# Exploring replacements in a minibinder for a histidine kinase

The target is a multi-sensor hybrid histidine kinase from Burkholderiaceae.

Target sequence: MKTVLLVDDDPATIEAWTICMQEADCDVLCAYDGNAALALLAEHSVDIVVSDWMMPGLGGALLCQTMKNDNSLARIPFLMISGHPHPPAFVSYDGYLQKPVDMETLLSAVNRLCAAKTRPLY

Starting binder sequence: SRRAERRLDRVADRFLEIEEREPELAARIMERGFGIGDPEEYGGMDREEALEFFREAARSSRQPSPEEAADAMERMIDEEVAEYEREQQ

Predicted starting complex, target first:
């Protein structure tokens, strides 16, 4: 059973993604900004982070880079989701999906990234 | 390599000069390059902090080598500068 950390400042998005992940037999943790996500990562074993890019406080890009700069978190896959058609050039996310994201596409990306588990270094 | 690090140091110095003179352009560089949309998340870096930021960004980038990361960063900044200058006409 996979533990998925969902990070988005929109409660409706969190609710929809939580239902999707739970129906796929995942344990779900939720955070509404990057700092809350880091607090959960310090206390829980997480298999993948699914995060919005633009959030108040600590955004998804800095959350991703903070995780990748921490040896204990660097191997956790990071799936970034955004309305923006072009991902940021120098952020080490493992996957990127442009909103709107249907649930099948989201689950497929989560399963693929969890199966791979390896990130290229630069 | 020492060569790639010197290039990344020049990228950092160039960014700090841009931030001082054209904060809006610096913000566009940070957003498009590094996904940082809030200037408070990067603003006010001294030179040592900026050097470390760009070196770490290069190490954690999707680029195959530090040399290619430096090349890509220089190209991205050049493109943003050129676009910004065209918009000022």
């Amino acid at each position: 059973m996979k533990t998925v950390l969902l990070v988005d400042d929109d409660p409706a998005t969190i609710e929809a993604w939580t239902i999707c992940m739970q129906e796929a037999d995942c344990d779900v943790l939720c955070a509404y900004d990057g700092n809350a996500a880091l607090a959960l990562l310090a206390e829980h074993s997480v298999d993948i982070v699914v995060s919005d890019w633009m959030m108040p406080g600590l955004g998804g890009a800095l959350l991703c880079q903070t995780m990748k700069n921490d040896n204990s978190l660097a191997r956790i896959p990071f799936l970034m989701i955004s309305g923006h058609p072009h991902p940021p050039a120098f952020v080490s996310y493992d996957g990127y999906l442009q909103k709107p994201v249907d649930m099948e596409t989201l689950l497929s990306a989560v399963n693929r990234l969890c199966a791979a588990k390896t990130r290229p270094l630069y | 390599s020492r060569r790639a690090e010197r290039r990344l140091d020049r990228v950092a110095d160039r960014f700090l000069e841009i931030e001082e003179r054209e904060p809006e352009l610096a913000a566009r560089i940070m957003e498009r390059g590094f996904g940082i949309g809030d200037p408070e998340e990067y603003g006010g870096m001294d030179r040592e902090e900026a050097l470390e930021f760009f070196r770490e960004a290069a190490r954690s980038s999707r680029q195959p080598s530090p040399e290619e990361a430096a090349d890509a960063m220089e190209r991205m900044i050049d493109e943003e500068v050129a676009e910004y200058e065209r918009e000022q006409q």

All structures and binding outcomes here are computational predictions, and none has been measured.

## Trial 1

If the binder takes on Ile36 to Ser, its engagement with the target will likely be impaired. Ile36 sits in a loop and rests against target Leu62; with serine, the binder cannot be placed reliably. A small polar side chain is probably a poor partner for the hydrophobic leucine. The starting sequence remains the working design.

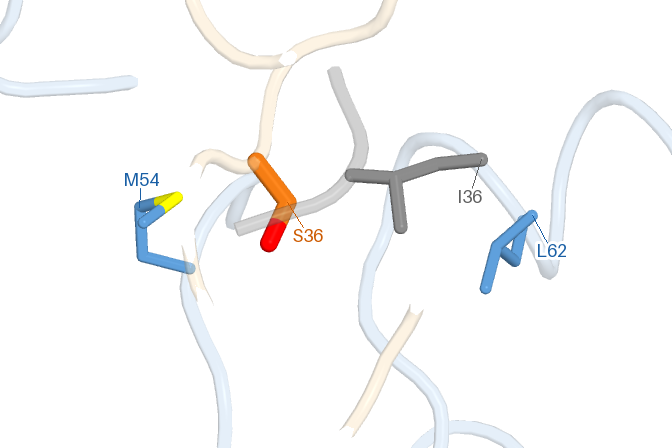
Binder Ile36 to Ser, with the old side chain gray, the new one orange, and target Met54 and Leu62 blue. Each close-up shows one of several predicted models, with close polar atoms joined by dashes; the description keeps to bonds found in a majority of the models.

## Trial 2

I'd call Glu31 to Ile, Phe34 to Glu and Arg59 to Lys a losing combination for predicted binding. In binder helix 2, Glu31 touches target Met54 and Phe34 meets target Phe90, while Arg59 in helix 3 has no steady partner. The variant yields no dependable complex. Putting a charge against an aromatic ring is a plausible cause, though no replacement is isolated. All three are dropped.

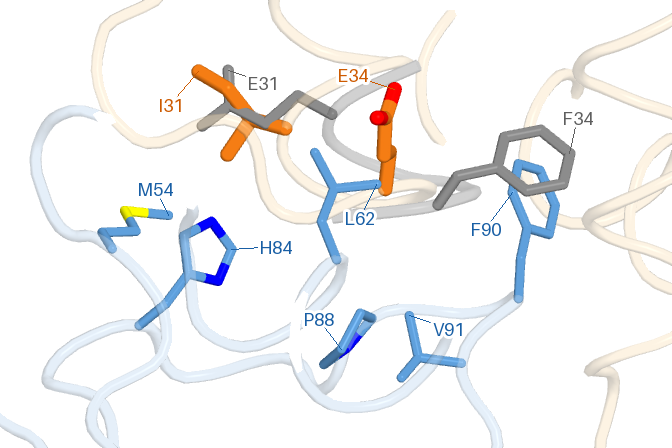
Binder Phe34 to Glu and Glu31 to Ile, with target Met54, Leu62, His84, Pro88, Phe90 and Val91.

## Trial 3

As a result of Ser60 to Ala and Asp78 to Glu, predicted affinity is neither gained nor lost. Binder position 60, in helix 3, hydrogen-bonds to target Ser92 through its backbone, so the bond survives removal of the hydroxyl. Position 78, in helix 4, makes no lasting contact with either side chain. The working design is unchanged.

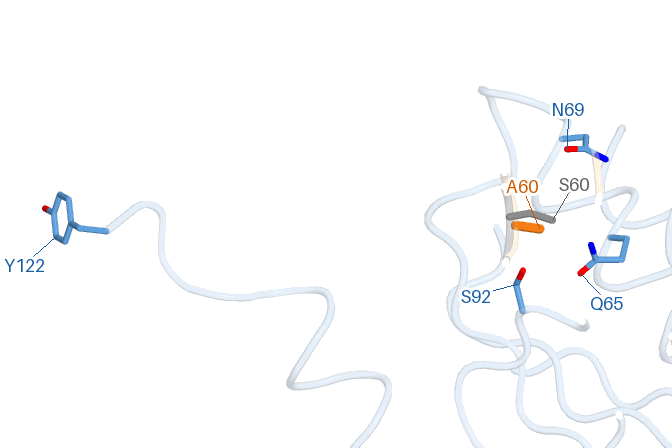
Binder Ser60 to Ala, with target Gln65, Asn69, Ser92 and Tyr122.

## Trial 4

With Arg32 to Glu and Met73 to Trp, the binder's engagement is expected to weaken. Arg32 in helix 2 bonds backbone to backbone with target Ala89, and Met73 in helix 4 lies against target Phe90. Afterward, the binder's placement is uncertain. Bulky tryptophan may crowd the target ring, or the charge reversal may unsettle helix 2. Neither replacement is kept.

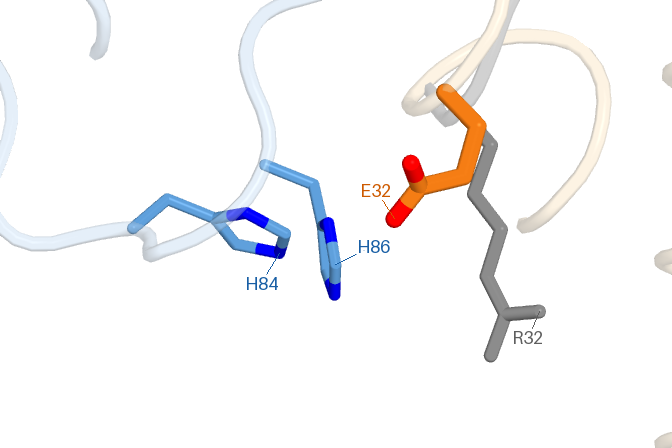
Binder Arg32 to Glu, with target His84 and His86.

## Trial 5

I'd call Glu41 to Phe, Gln63 to Tyr and Met76 to Phe a winning set for predicted binding. Binder loop residue 41 extends its contact from target Leu62 to Gly57 and Leu58 as well. In another binder loop, Gln63 only grazes target Phe90 and Tyr122, whereas Tyr63 settles against Phe90. In helix 4, Phe76 keeps methionine's contact with target Phe90 and adds Ala89. Binder Arg62 also gains packing against target Ser92.

The rings plausibly cover more nonpolar surface, but none can be credited alone. All three enter the working design.

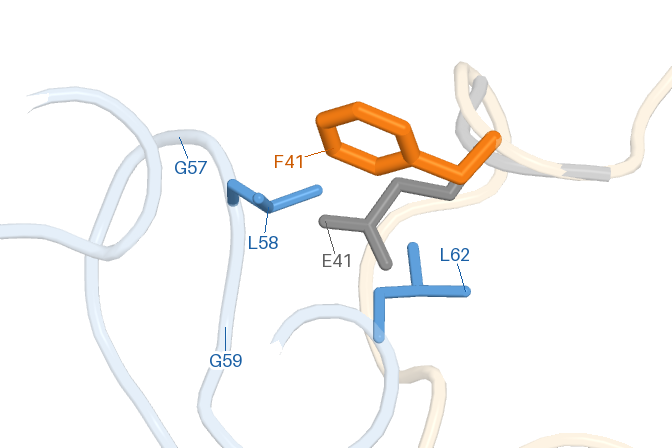
Binder Glu41 to Phe, with target Gly57, Leu58, Gly59 and Leu62.

## Trial 6

Following Gly37 to Val, computed affinity stays about level. This binder loop glycine just brushes target Met54, and valine makes fuller contact. An added hydrophobic contact need not bring a benefit: here it may be offset by strain from fitting a branched residue into the loop. Gly37 stays.

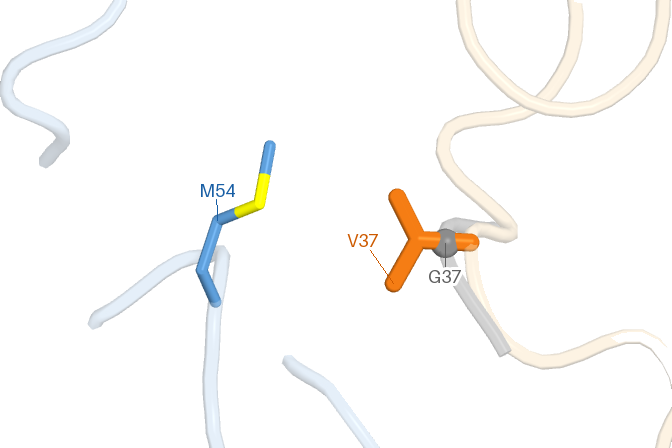
Binder Gly37 to Val, with target Met54.

## Trial 7

If the binder takes on Tyr63 to Lys, its engagement will likely be preserved. Lysine gives up this loop position's contact with target Phe90, while binder Glu31 picks up packing against target Met54. The tyrosine ring therefore seems dispensable, perhaps because other binder residues already surround Phe90. With no predicted advantage to lysine, the working design retains Tyr63.

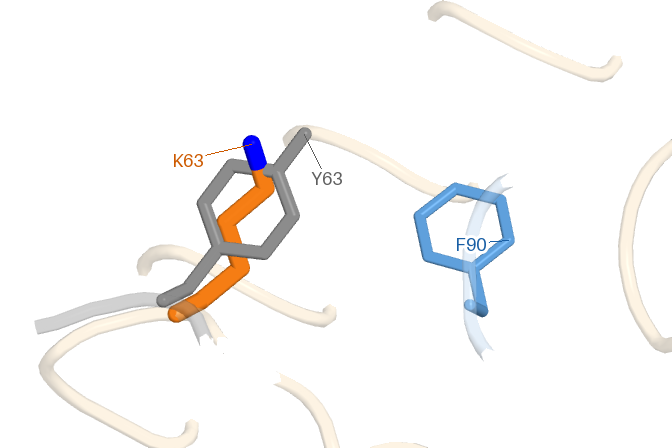
Binder Tyr63 to Lys, with target Phe90.

## Trial 8

I'd judge Gly33 to Ser with Gly37 to Ser a loser for modelled binding. In binder helix 2, Ser33 keeps the backbone bonds to target Ala89 and Phe90 and adds packing on Phe90. Loop residue 37 still only skims target Met54. These contacts do not explain the decline, although glycine may allow backbone geometry that serine strains. Both glycines remain.

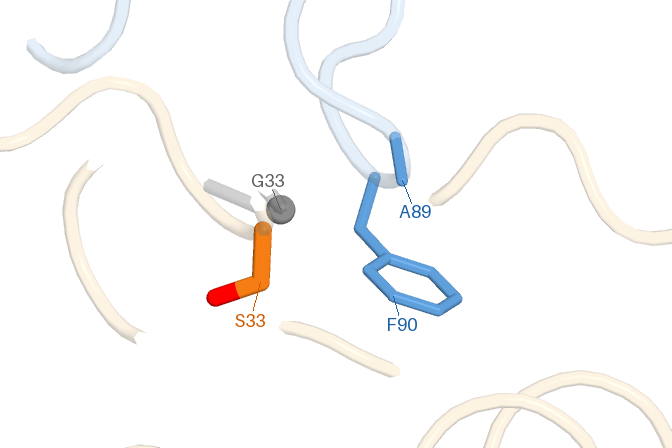
Binder Gly33 to Ser, with target Ala89 and Phe90.

## Trial 9

As a result of Phe34 to Tyr, predicted affinity is essentially unchanged. Either ring in binder helix 2 lies against target Phe90, and binder Glu31 again gains contact with target Met54. The shared aromatic ring appears to do the work, with the hydroxyl merely tolerated. The working design keeps Phe34.

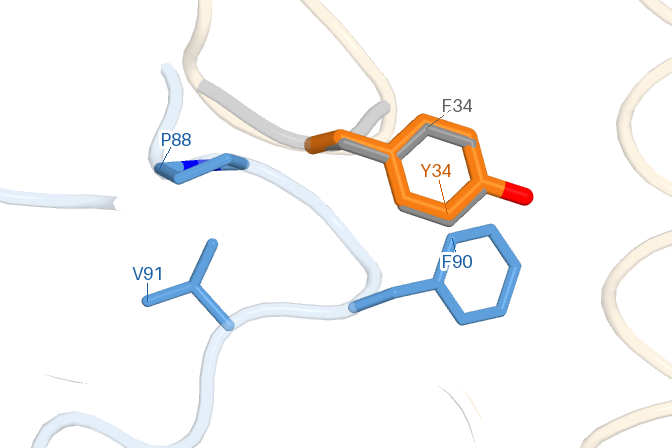
Binder Phe34 to Tyr, with target Pro88, Phe90 and Val91.

## Trial 10

If the binder adopts Phe34 to Ser and Phe76 to Gln, its engagement is predicted to be severely impaired. Both rings meet target Phe90, from helices 2 and 4, and Phe76 also covers target Ala89. Without them, no convincing bound arrangement emerges. The polar replacements probably dismantle the hydrophobic seat for Phe90, though their separate shares are unknown. Both are discarded.

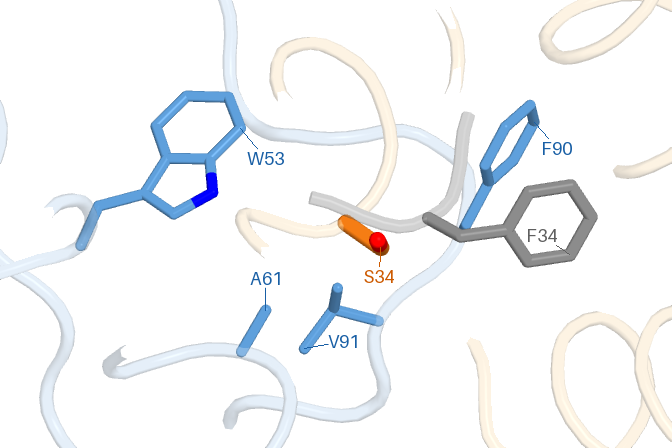
Binder Phe34 to Ser, with target Trp53, Ala61, Phe90 and Val91.

## Trial 11

I'd call Glu56 to Asn with Ser60 to Ala a winner for predicted binding. Both lie in binder helix 3. Glu56 hydrogen-bonds to target Asn69 through its side chain, whereas Asn56 uses its backbone. Ala60 trades serine's hydrogen bond to target Gln65 for packing, keeps its backbone bond to target Ser92 and adds one to Asn69. Binder Arg59 also comes to rest on Asn69.

Smaller side chains may let the helix sit closer. Ser60 to Ala brings no predicted gain in trial 3, so the benefit may depend on Asn56 or on the replacements adopted since. Both join the working design.

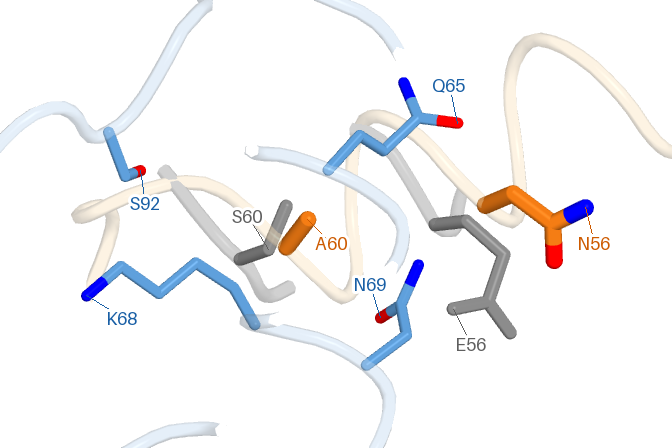
Binder Ser60 to Ala and Glu56 to Asn, with target Gln65, Lys68, Asn69 and Ser92.

## Trial 12

As a result of Glu31 to Lys, Gly37 to Pro and Ala60 to Ser, a great deal of predicted affinity is lost. Binder Lys31 leans on target Met54, where glutamate makes only glancing contacts, and Pro37 loses glycine's faint touch on that methionine. Binder Ser60 keeps the bond to target Ser92 and meets Lys68, but gives up the Gln65 packing and the Asn69 bond.

Helix 3 may be seated less well, or proline may distort the loop; the trial cannot separate these from the charge reversal. None is adopted.

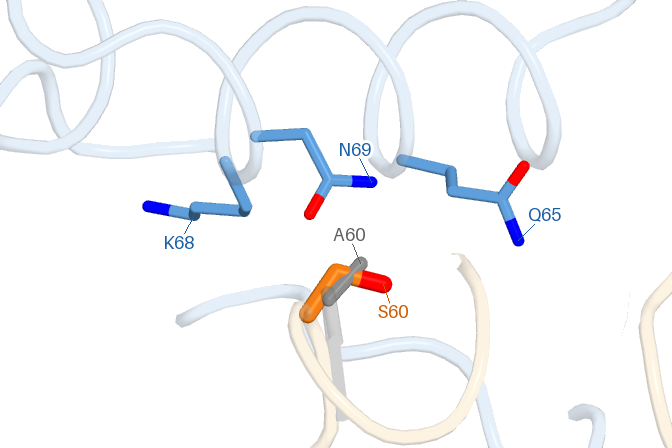
Binder Ala60 to Ser, with target Gln65, Lys68 and Asn69.

## Trial 13

If the binder takes on Gly35 to Phe, its engagement is expected to fall sharply. This loop glycine hydrogen-bonds through its backbone to target Trp53, and the variant has no trustworthy position on the target. Such a close backbone approach probably leaves no room for a ring, or requires a bend that glycine adopts more easily. Gly35 stays.

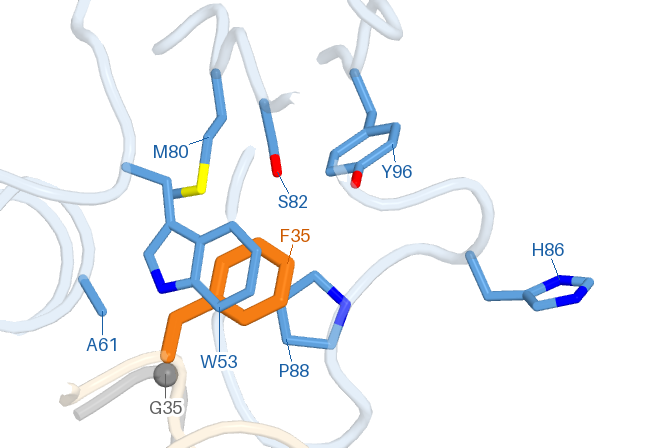
Binder Gly35 to Phe, with target Trp53, Ala61, Met80, Ser82, His86, Pro88 and Tyr96.

## Trial 14

I'd rate Pro66 to Val a winner for computed binding. Neither residue, in binder helix 4, touches the target steadily, so contacts offer no explanation. Valine restores a backbone NH and removes proline's ring constraint, which might help the helix position its interface side chains. Val66 is carried into the working design.

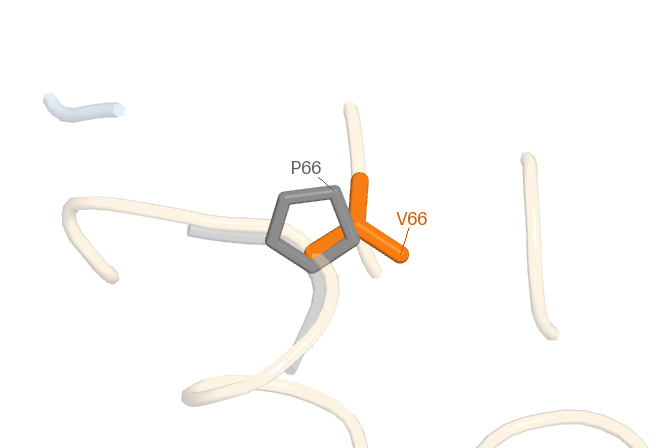
Binder Pro66 to Val, with no target residue near enough to draw.

## Trial 15

With Arg59 to Glu, Ser61 to Ala and Ser65 to Asn, predicted affinity is lost. Binder position 59 in helix 3 only grazes target Asn69, before and after. In the following loop, Ala61 adds a faint touch on target Phe90 to serine's on Ser92, and position 65 remains without a stable partner. Such small contact changes leave the loss unexplained. The working design stands.

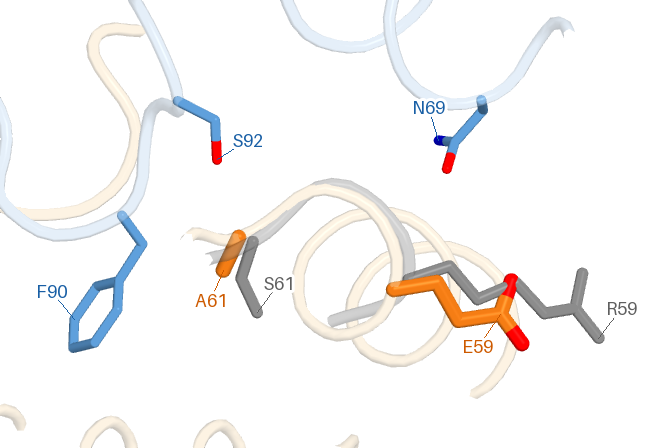
Binder Ser61 to Ala and Arg59 to Glu, with target Asn69, Phe90 and Ser92.

## Trial 16

If the binder adopts Phe41 to Gln, its engagement will likely hold steady. The loop exchanges packing against target Gly57, Leu58 and Leu62 for a side-chain hydrogen bond to the Gly57 backbone. A polar bond can apparently stand in for nonpolar coverage at this patch. Phe41 is retained.

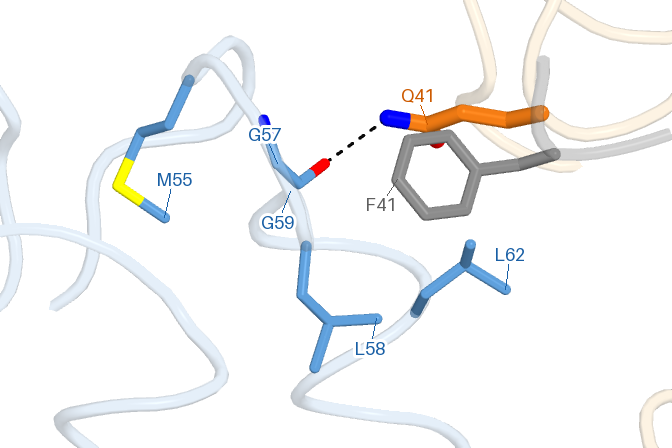
Binder Phe41 to Gln, with target Met55, Gly57, Leu58, Gly59 and Leu62.

## Trial 17

I'd call Arg7 to Val a heavy loser for predicted binding. Neither side chain, in binder helix 1, has a steady target contact. Elsewhere, binder Ala60 loses its backbone bond to target Asn69, while binder Arg62 gains packing on target Tyr93. The effect looks indirect: valine may disturb helix 1 and shift its neighbors. Arg7 is kept.

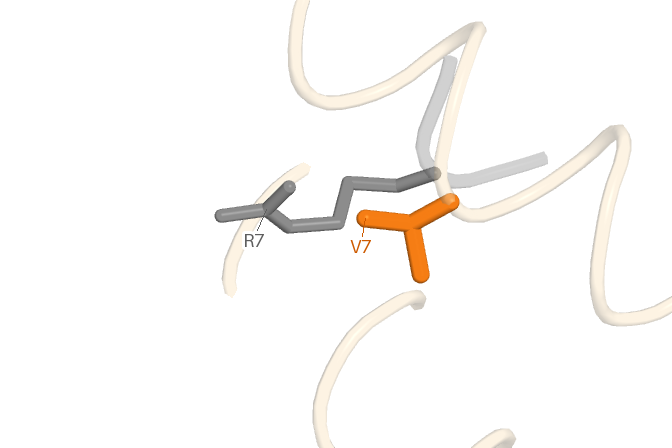
Binder Arg7 to Val, with no target residue near enough to draw.

## What the target wants from a binder

The best design is the working design from trial 14, carrying Glu41 to Phe, Glu56 to Asn, Ser60 to Ala, Gln63 to Tyr, Pro66 to Val and Met76 to Phe. It is predicted to bind far better than the start, with a confidently modelled interface.

Final binder sequence: SRRAERRLDRVADRFLEIEEREPELAARIMERGFGIGDPEFYGGMDREEALEFFRNAARASRYPSVEEAADAMERFIDEEVAEYEREQQ

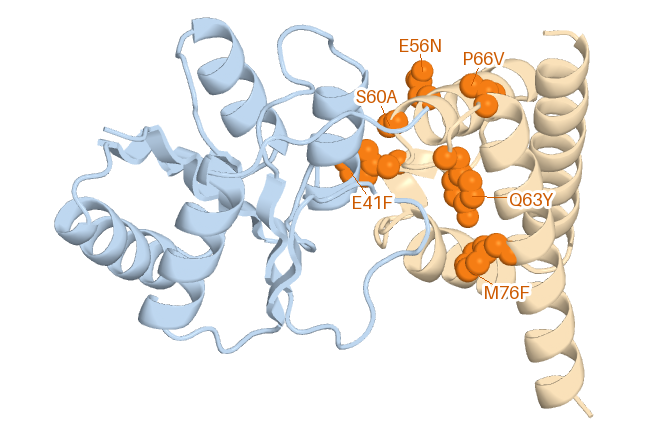
The whole final complex, with the target pale blue, the binder pale orange and side chains that differ from the start as orange spheres.

The predictions favor a hydrophobic seat for target Phe90, built from binder Phe34, Ala72, Met73 and Phe76. Tyrosine serves about as well at 34, while the additional ring at 63 appears optional. Beside this seat, the binder backbone at 32 and 33 pairs with the target backbone at Ala89 and Phe90, and binder Gly35 bonds to target Trp53. Glycine is favored at 35 and is the cautious choice at 33.

Near target Leu62, the predictions prefer hydrophobic isoleucine to serine at binder position 36, and accept either phenylalanine or glutamine at 41. Against target Gln65, Asn69 and Ser92, they favor binder Asn56 together with a small Ala60, both bonding through the backbone. Away from the interface, they prefer binder Val66 to proline and Arg7 to valine.

The predictions argue against bulk at binder position 35 and against making both 34 and 76 polar. Glutamate at 34, proline at 37, tryptophan at 73 and charge reversals at 31, 32 or 59 also merit caution, although each appears only alongside other replacements.